# Minibinder substitutions against a DUF2059 domain-containing protein

The target was a DUF2059 domain-containing protein from Gammaproteobacteria.

Target sequence: MIKRYLTSASVAFLFAAINTTSIQAASPTEELLSLTNVQGTLNHTFDSILPMYKQQAIQLVQQHTGHTSFTARDQQAVERITQSMLANSQAYLQRMNIMQSIQGVYATYYTDQEIQAYVKFLKSPEGRSIMSKQNQLNTAVEQQIAMAISTVAKSPGFQQKIAQDTQTILAELPRR

Starting binder sequence: MEEIPEILAEGLDEETARRLREQFRRAEREMRRNGINDPLARIFYLLFALMGFFIIYAVSKRNS

The two are predicted to dock like this:
């Protein structure tokens, strides 16, 4: 059985609007997505992709103009294309109602009772505290791992073992 | 997540599929270099990178 990578337990969620359960009769799944800030995560990802979209816009302007050095008009065109890519990607994803599609995925993996228990947890003081700490915790854990890797990589025993094993393996290959 | 480029490559000619897979690997490297660690944010980042690929492909195809 092949599972898609959607691990709500290992995903750092941000809190969303509290009033999703008020008048609008939001489903428990809608409330779960609101409490885990899936929309906010999507929105923040657009900020992260901007440099890549800009590089792609630069390529389009270079291909069209043949210029190796950009004029002020070329740079303005890059900016306009970049903003068009961002705005249209966002608008077209909203038209597809991607949030409803994500709700469907959650309902495939969790029972109604599990969703309700998760919502109850996220509304509790302890649940709010835990979720508010997820980004900081993830960053701190990565930092500990990075320091451990640096220590291992700098250790003479590790370097000597890797060098020896590598040279033994390479000696079996033809030299350039 | 590892199957995203294969799903999107379906129906493309071999050269375009190769470029898409290359863009996916580039986006993975950039995602990690930028410190994007949240699993959901990683999925969104990679999908948006591939959306950008298709935008460039569509524009380049019309300009040929």
């Amino acid at each position: 059985m092949i599972k898609r990578y959607l691990t709500s337990a290992s995903v750092a969620f941000l809190f969303a609007a509290i009033n999703t359960t008020s008048i609008q009769a939001a489903s428990p799944t809608e409330e779960l997505l609101s409490l885990t800030n899936v929309q906010g995560t999507l929105n923040h990802t657009f900020d992260s992709i901007l440099p890549m979209y800009k590089q792609q816009a630069i390529q389009l302007v270079q291909q069209h103009t043949g210029h190796t050095s950009f004029t002020a008009r070329d740079q303005q065109a890059v900016e306009r294309i970049t903003q068009s890519m961002l705005a249209n990607s966002q608008a077209y994803l909203q038209r597809m109602n991607i949030m409803q599609s994500i709700q469907g995925v959650y309902a495939t993996y969790y029972t109604d009772q599990e969703i309700q228990a998760y919502v109850k947890f996220l509304k509790s003081p302890e649940g709010r505290s835990i979720m508010s700490k997820q980004n900081q915790l993830n960053t701190a854990v990565e930092q500990q791992i990075a320091m451990a890797i640096s220590t291992v990589a700098k250790s003479p025993g590790f370097q000597q073992k890797i060098a020896q094993d590598t040279q033994t393996i390479l000696a079996e290959l033809p030299r350039r | 997540m590892e199957e995203i480029p294969e799903i999107l490559a379906e129906g493309l000619d071999e050269e375009t599929a190769r470029r898409l897979r290359e863009q996916f690997r580039r986006a993975e490297r950039e995602m990690r270099r930028n410190g994007i660690n949240d699993p959901l944010a990683r999925i969104f980042y990679l999908l948006f990178a591939l959306m950008g690929f298709f935008i460039i492909y569509a524009v380049s195809k019309r300009n040929s």

All structures, and the effect of every substitution, were computationally predicted rather than measured.

## The near end of helix 3 and the preceding loop

Trial 1 introduced N37E+F44R into the starting binder, the initial template, and the modelled interface deteriorated sharply. Binder N37, in the loop, had hydrogen-bonded to target E142, while F44 on helix 3 had rested against target T41, L42 and T45. The variant could not be placed reliably on the target. Either a carboxylate near E142 or a charge in a largely nonpolar patch could have been responsible.

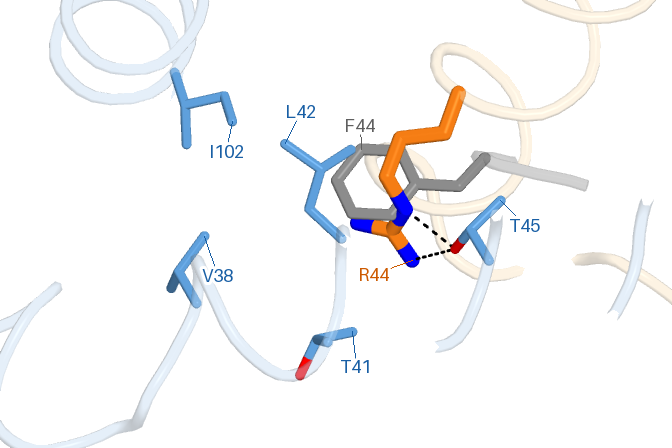
F44R near target V38, T41, L42, T45 and I102, with the old side chain gray, the new one orange and target residues blue. Throughout, dashed lines are the polar contacts of just the one model drawn; a bond that most other predictions lack is treated as absent in the text.

In trial 2, P39L+Y45M was predicted to be strongly deleterious. On binder helix 3, P39 had made no consistent contact, but Y45 had covered target S48, I49 and M52. No dependable binding mode emerged. Losing the broad aromatic ring was a plausible cause, although replacing proline could also have altered the start of the helix.

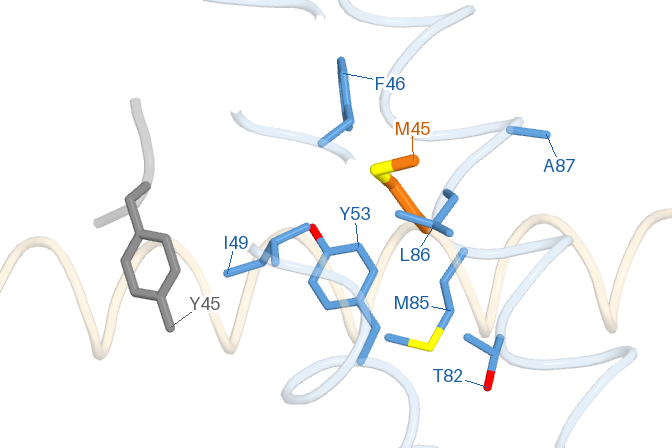
Y45M overlaid on the template's pose, with target residues including F46, I49, Y53 and M85.

Trial 3, N37R+I56T, was predicted to be neutral, and the template was retained. Binder R37 replaced the hydrogen bond to target E142 with a salt bridge. Farther along helix 3, T56 met target Q56 and L60 as isoleucine had. The charge pair may have been too exposed to add much, or the smaller threonine may have offset a gain.

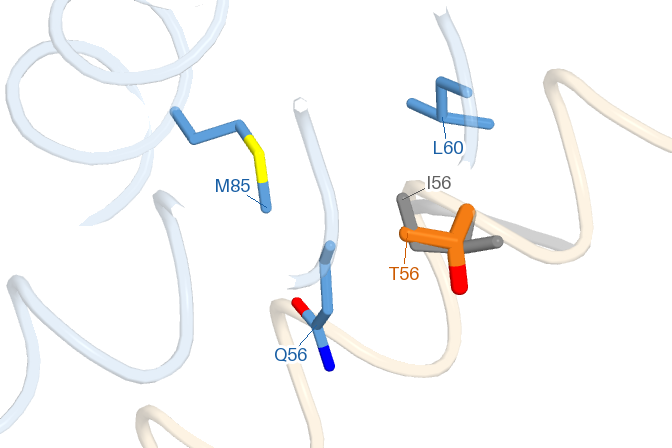
I56T beside target Q56, L60 and M85.

## Helix 2 and the far end of helix 3

With N34M+S60E in trial 4, the modelled interface improved, and this variant became the template. On binder helix 2, M34 brushed target S48, whereas asparagine had lacked a regular partner. On helix 3, S60 had grazed target L60 and Q63, and E60 grazed only Q63.

The binder also shifted: its R26 took over from A27 and E30 against target M52, its L47 reached target L93, and its F48 reached target S89. This repositioning may have mattered more than the light contacts of either new side chain.

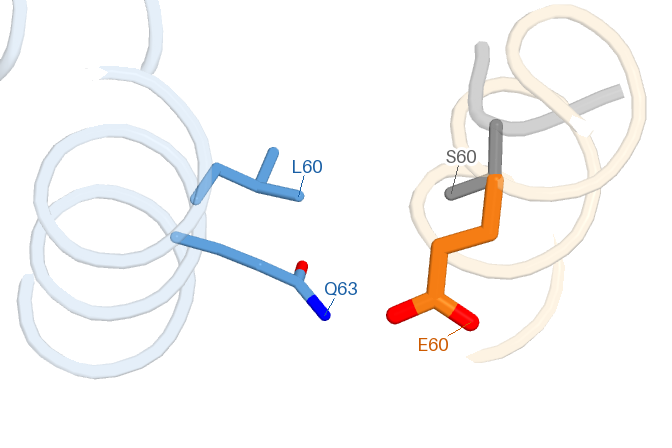
S60E beside target L60 and Q63.

Trial 5 added L8F+I55M, and predicted affinity was higher, so both were carried forward. Position 8, on binder helix 1, had no lasting target contact before or after. On helix 3, I55 had met target M85, and M55 reached target Y53 as well, although binder L47 lost target L93. Methionine's length and flexibility probably suited the space by the tyrosine ring, but an effect of F8 within the binder could not be excluded.

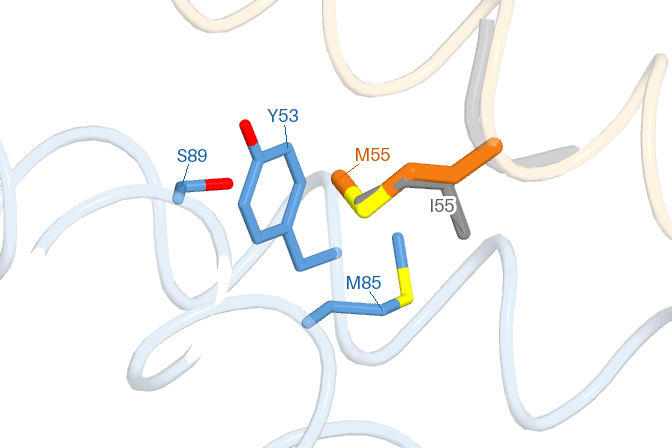
I55M with target Y53, M85 and S89.

Predicted affinity was far lower for G52T+M55T in trial 6. Binder G52 had lain in glancing contact with target Y53, Q56 and M85, next to where M55 engaged Y53 and M85. The variant's placement was uncertain. Threonine might have crowded the close approach that glycine allowed or fallen short at position 55, and its branched side chain is also a modest helix former.

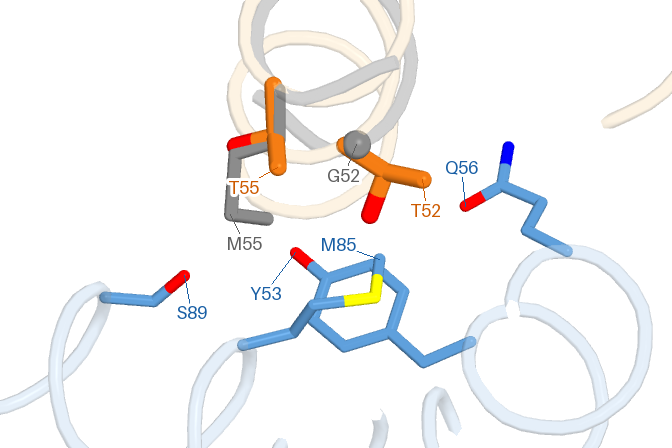
G52T+M55T overlaid on the template's pose, near target Y53, Q56, M85 and S89.

Trial 7 tested N37H+M55L, and the modelled interface deteriorated. Binder N37 had no persistent contact in this template, whereas H37 met target T139 and hydrogen-bonded to E142. Binder E30 also regained target M52. However, L55 kept target M85 while losing Y53. This was consistent with a need for methionine's reach, although the histidine could have carried its own cost.

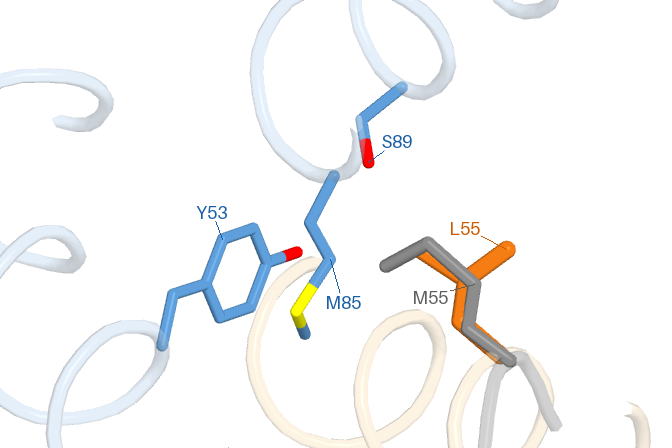
M55L with target Y53, M85 and S89.

The M51T+V59S pair of trial 8 was predicted to be highly deleterious. Binder M51 had lain against target S89 and L93, and binder V59 against target L60. With shorter, more polar residues at both helix 3 sites, no trustworthy arrangement of the complex was found. Reduced hydrophobic coverage was the likely reason, with each site's share unresolved.

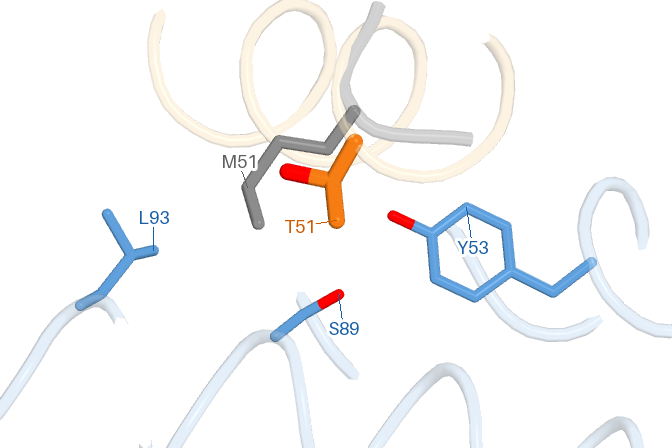
M51T overlaid on the template's pose, near target Y53, S89 and L93.

## The middle of helix 3

In trial 9, L47I+F48L was predicted to be beneficial and gave the next template. Neither L47 nor I47 engaged the target consistently. Binder F48 had contacted target L42, T45, F46, I49, S89 and L93. The smaller L48 retained target T45, F46 and I49, along with the backbone hydrogen bond to target Y53.

Meanwhile, binder Y45 gained target T45, and binder I56 gained target M85. Leucine may have let the helix settle more evenly despite touching less itself, though I47 could have contributed indirectly.

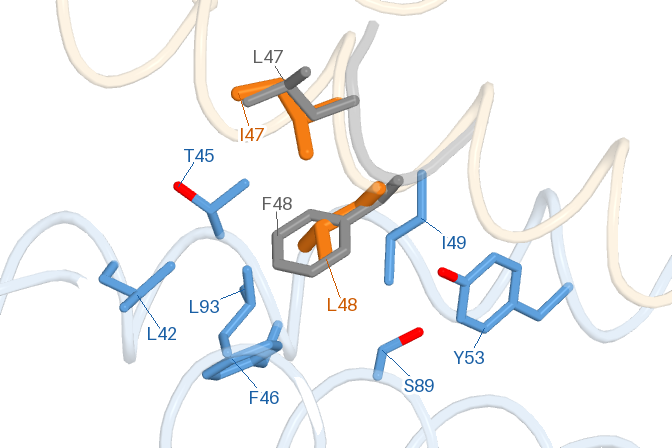
L47I+F48L among target L42, T45, F46, I49, Y53, S89 and L93.

Trial 10 made R32Q+F44R, and predicted affinity was much lower. Binder R32, on helix 2, had no regular target partner, whereas F44 had nestled among target V38, T41, L42, T45 and I102. As in trial 1, the complex could not be modelled with confidence. F44R was common to both trials, suggesting that this patch needed a nonpolar side chain and accommodated arginine poorly.

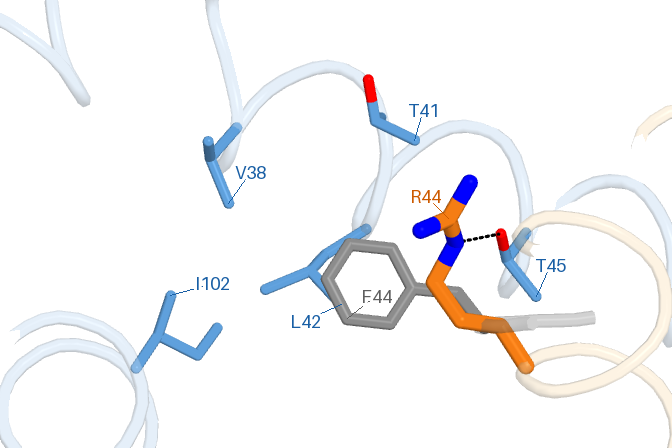
F44R among target V38, T41, L42, T45 and I102.

## The rim around the loop and the first turns of helix 3

With Q23N+L40Y in trial 11, predicted affinity was lower. On binder helix 2, Q23 had skimmed target M52 and Q56, and N23 hydrogen-bonded to Q56. Binder Y40 kept leucine's contact with target V38, extended to I102 and Y106, and hydrogen-bonded to Y106. Binder A27 gained target M52, but binder M55 lost target Y53. The contacts did not clearly explain the result, though gains here may have disturbed the fit farther along the helix.

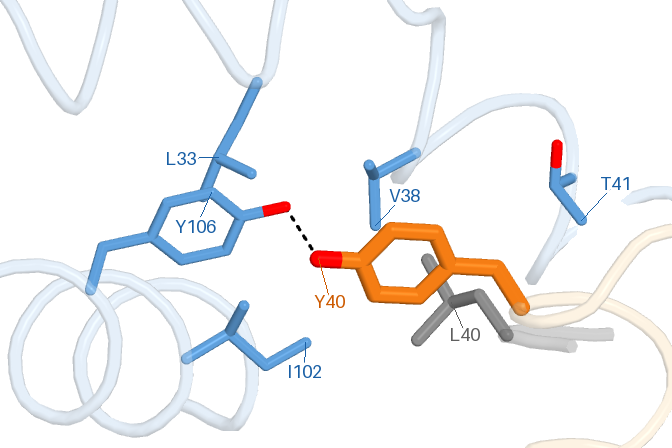
L40Y with target L33, V38, T41, I102 and Y106.

The modelled interface deteriorated markedly with N37G+L40E in trial 12. The binder's loop stayed in faint contact, moving from target T139 and E142 to N138 and E142. Binder E40 gave up leucine's contact with target V38 and only grazed T41, while binder R26, Y45 and A49 all lost target M52. Glutamate probably suited the valine surface poorly, and glycine may have loosened the loop.

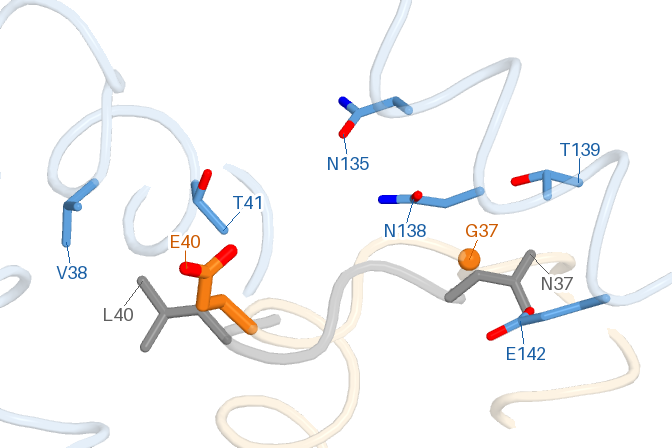
N37G+L40E near target V38, T41, N138, T139 and E142.

Trial 13, A41Y+Y45S, was predicted to be severely deleterious. Binder A41 had scarcely reached target T41 and T45, whereas Y41 lay against target H44, T45 and S48, hydrogen-bonding to H44 and S48. Binder Y45 had spanned target T45, S48, I49 and M52, but serine merely brushed T45 and I49. Binder R26 also lost target M52. A tyrosine one turn earlier apparently could not replace the ring covering I49 and M52.

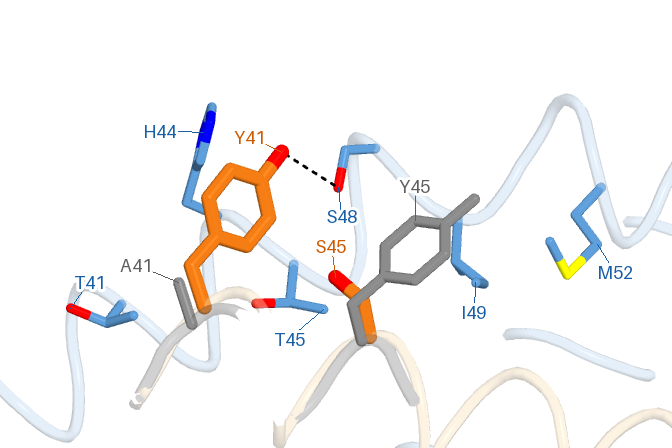
A41Y+Y45S with target T41, H44, T45, S48, I49 and M52.

In trial 14, R32E+N37R left predicted affinity essentially unchanged and was not carried forward. Binder position 32 had no stable target contact with either charge. R37 turned asparagine's light touch on target T139 and E142 into a salt bridge with E142. As in trial 3, this brought no evident advantage, perhaps because water competed for both charges.

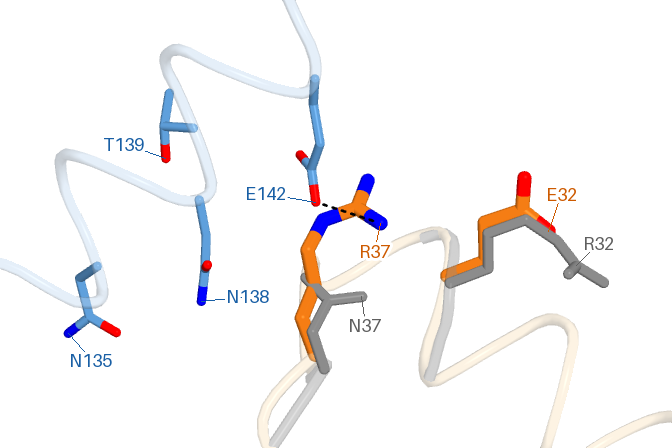
R32E+N37R with target N135, N138, T139 and E142.

## The surface around target I49 and M52

Trial 15 combined E30P+L48F, and the modelled interface deteriorated greatly. Binder E30 had contacted target M52 in this template, and P30 did not. The restored F48 kept leucine's contacts and added target L42 and L93, yet binder R26 lost target M52, and F44 lost target V38 and I102. Because earlier templates had accommodated F48, distortion of helix 2 by proline seemed a likely contributor, possibly compounded by the larger ring.

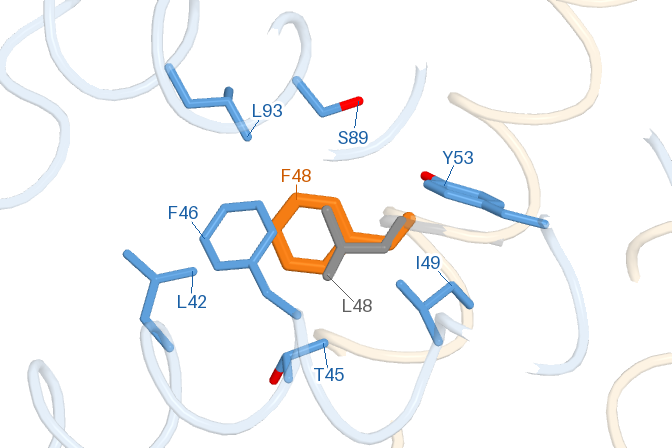
L48F among target L42, T45, F46, I49, Y53, S89 and L93.

For Y45W+L48A in trial 16, predicted affinity was far lower. Binder W45 covered the same target residues as tyrosine and added a hydrogen bond to target S48. Binder A48 kept target I49 and the backbone hydrogen bond to Y53 but lost T45 and F46. Against target M52, binder A27 replaced A49. Alanine probably left the central site underfilled, although tryptophan's bulk may also have interfered.

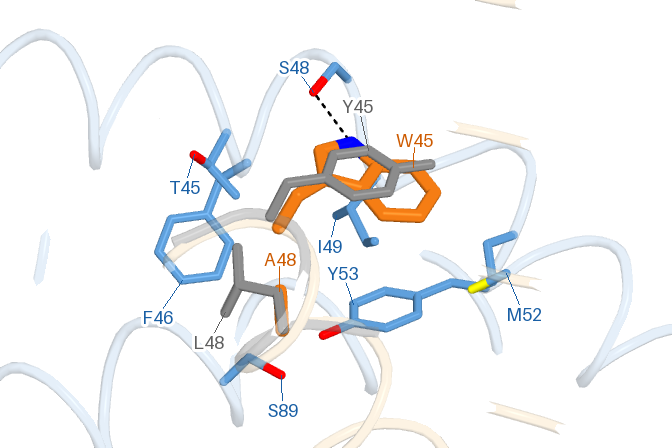
Y45W+L48A with target T45, F46, S48, I49, M52 and Y53.

## The whole interface

The best design was the template from trial 9, carrying L8F+N34M+L47I+F48L+I55M+S60E. Its interface was modelled with confidence, and its predicted affinity was far higher than that of the starting binder.

Final binder sequence: MEEIPEIFAEGLDEETARRLREQFRRAEREMRRMGINDPLARIFYLILALMGFFMIYAVEKRNS

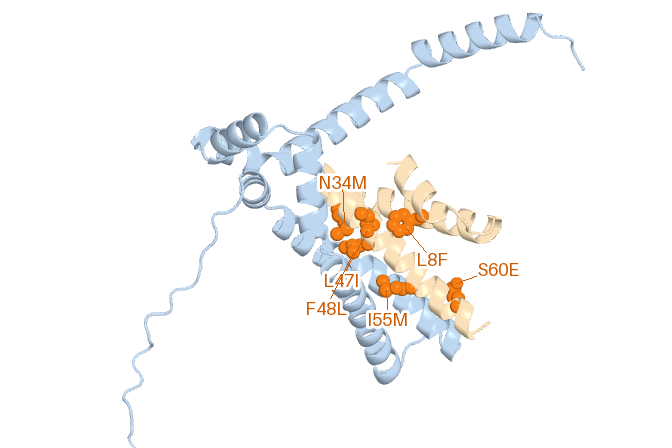
The final complex, with the target pale blue, the binder pale orange and side chains that differ from the start as orange spheres.

The predictions favored a continuous hydrophobic face on binder helix 3. At its near end, aliphatic L40 covered target V38, and aromatic F44 occupied the patch around target L42 and I102. Centrally, aromatic Y45 covered target I49 and M52, while medium-sized L48 met target T45, F46 and I49. Beyond the tiny G52, flexible M55 reached target Y53 and M85, and nonpolar I56 and V59 met target L60. Binder M51 supplied a long nonpolar side chain for target S89 and L93. Helix 2 flanked this face, with R26 and E30 joining A49 at target M52, and M34 at target S48.

Because substitutions came in pairs, these individual preferences remained inferences. The predictions disfavored variants with charge at binder position 40 or 44, small side chains at 45, 48, 51 or 55, threonine at 52, serine at 59, or proline within helix 2. Added hydrogen bonds and salt bridges at the rim never accompanied a net gain. What the predictions favored was nonpolar side chains sized to keep the whole helix seated.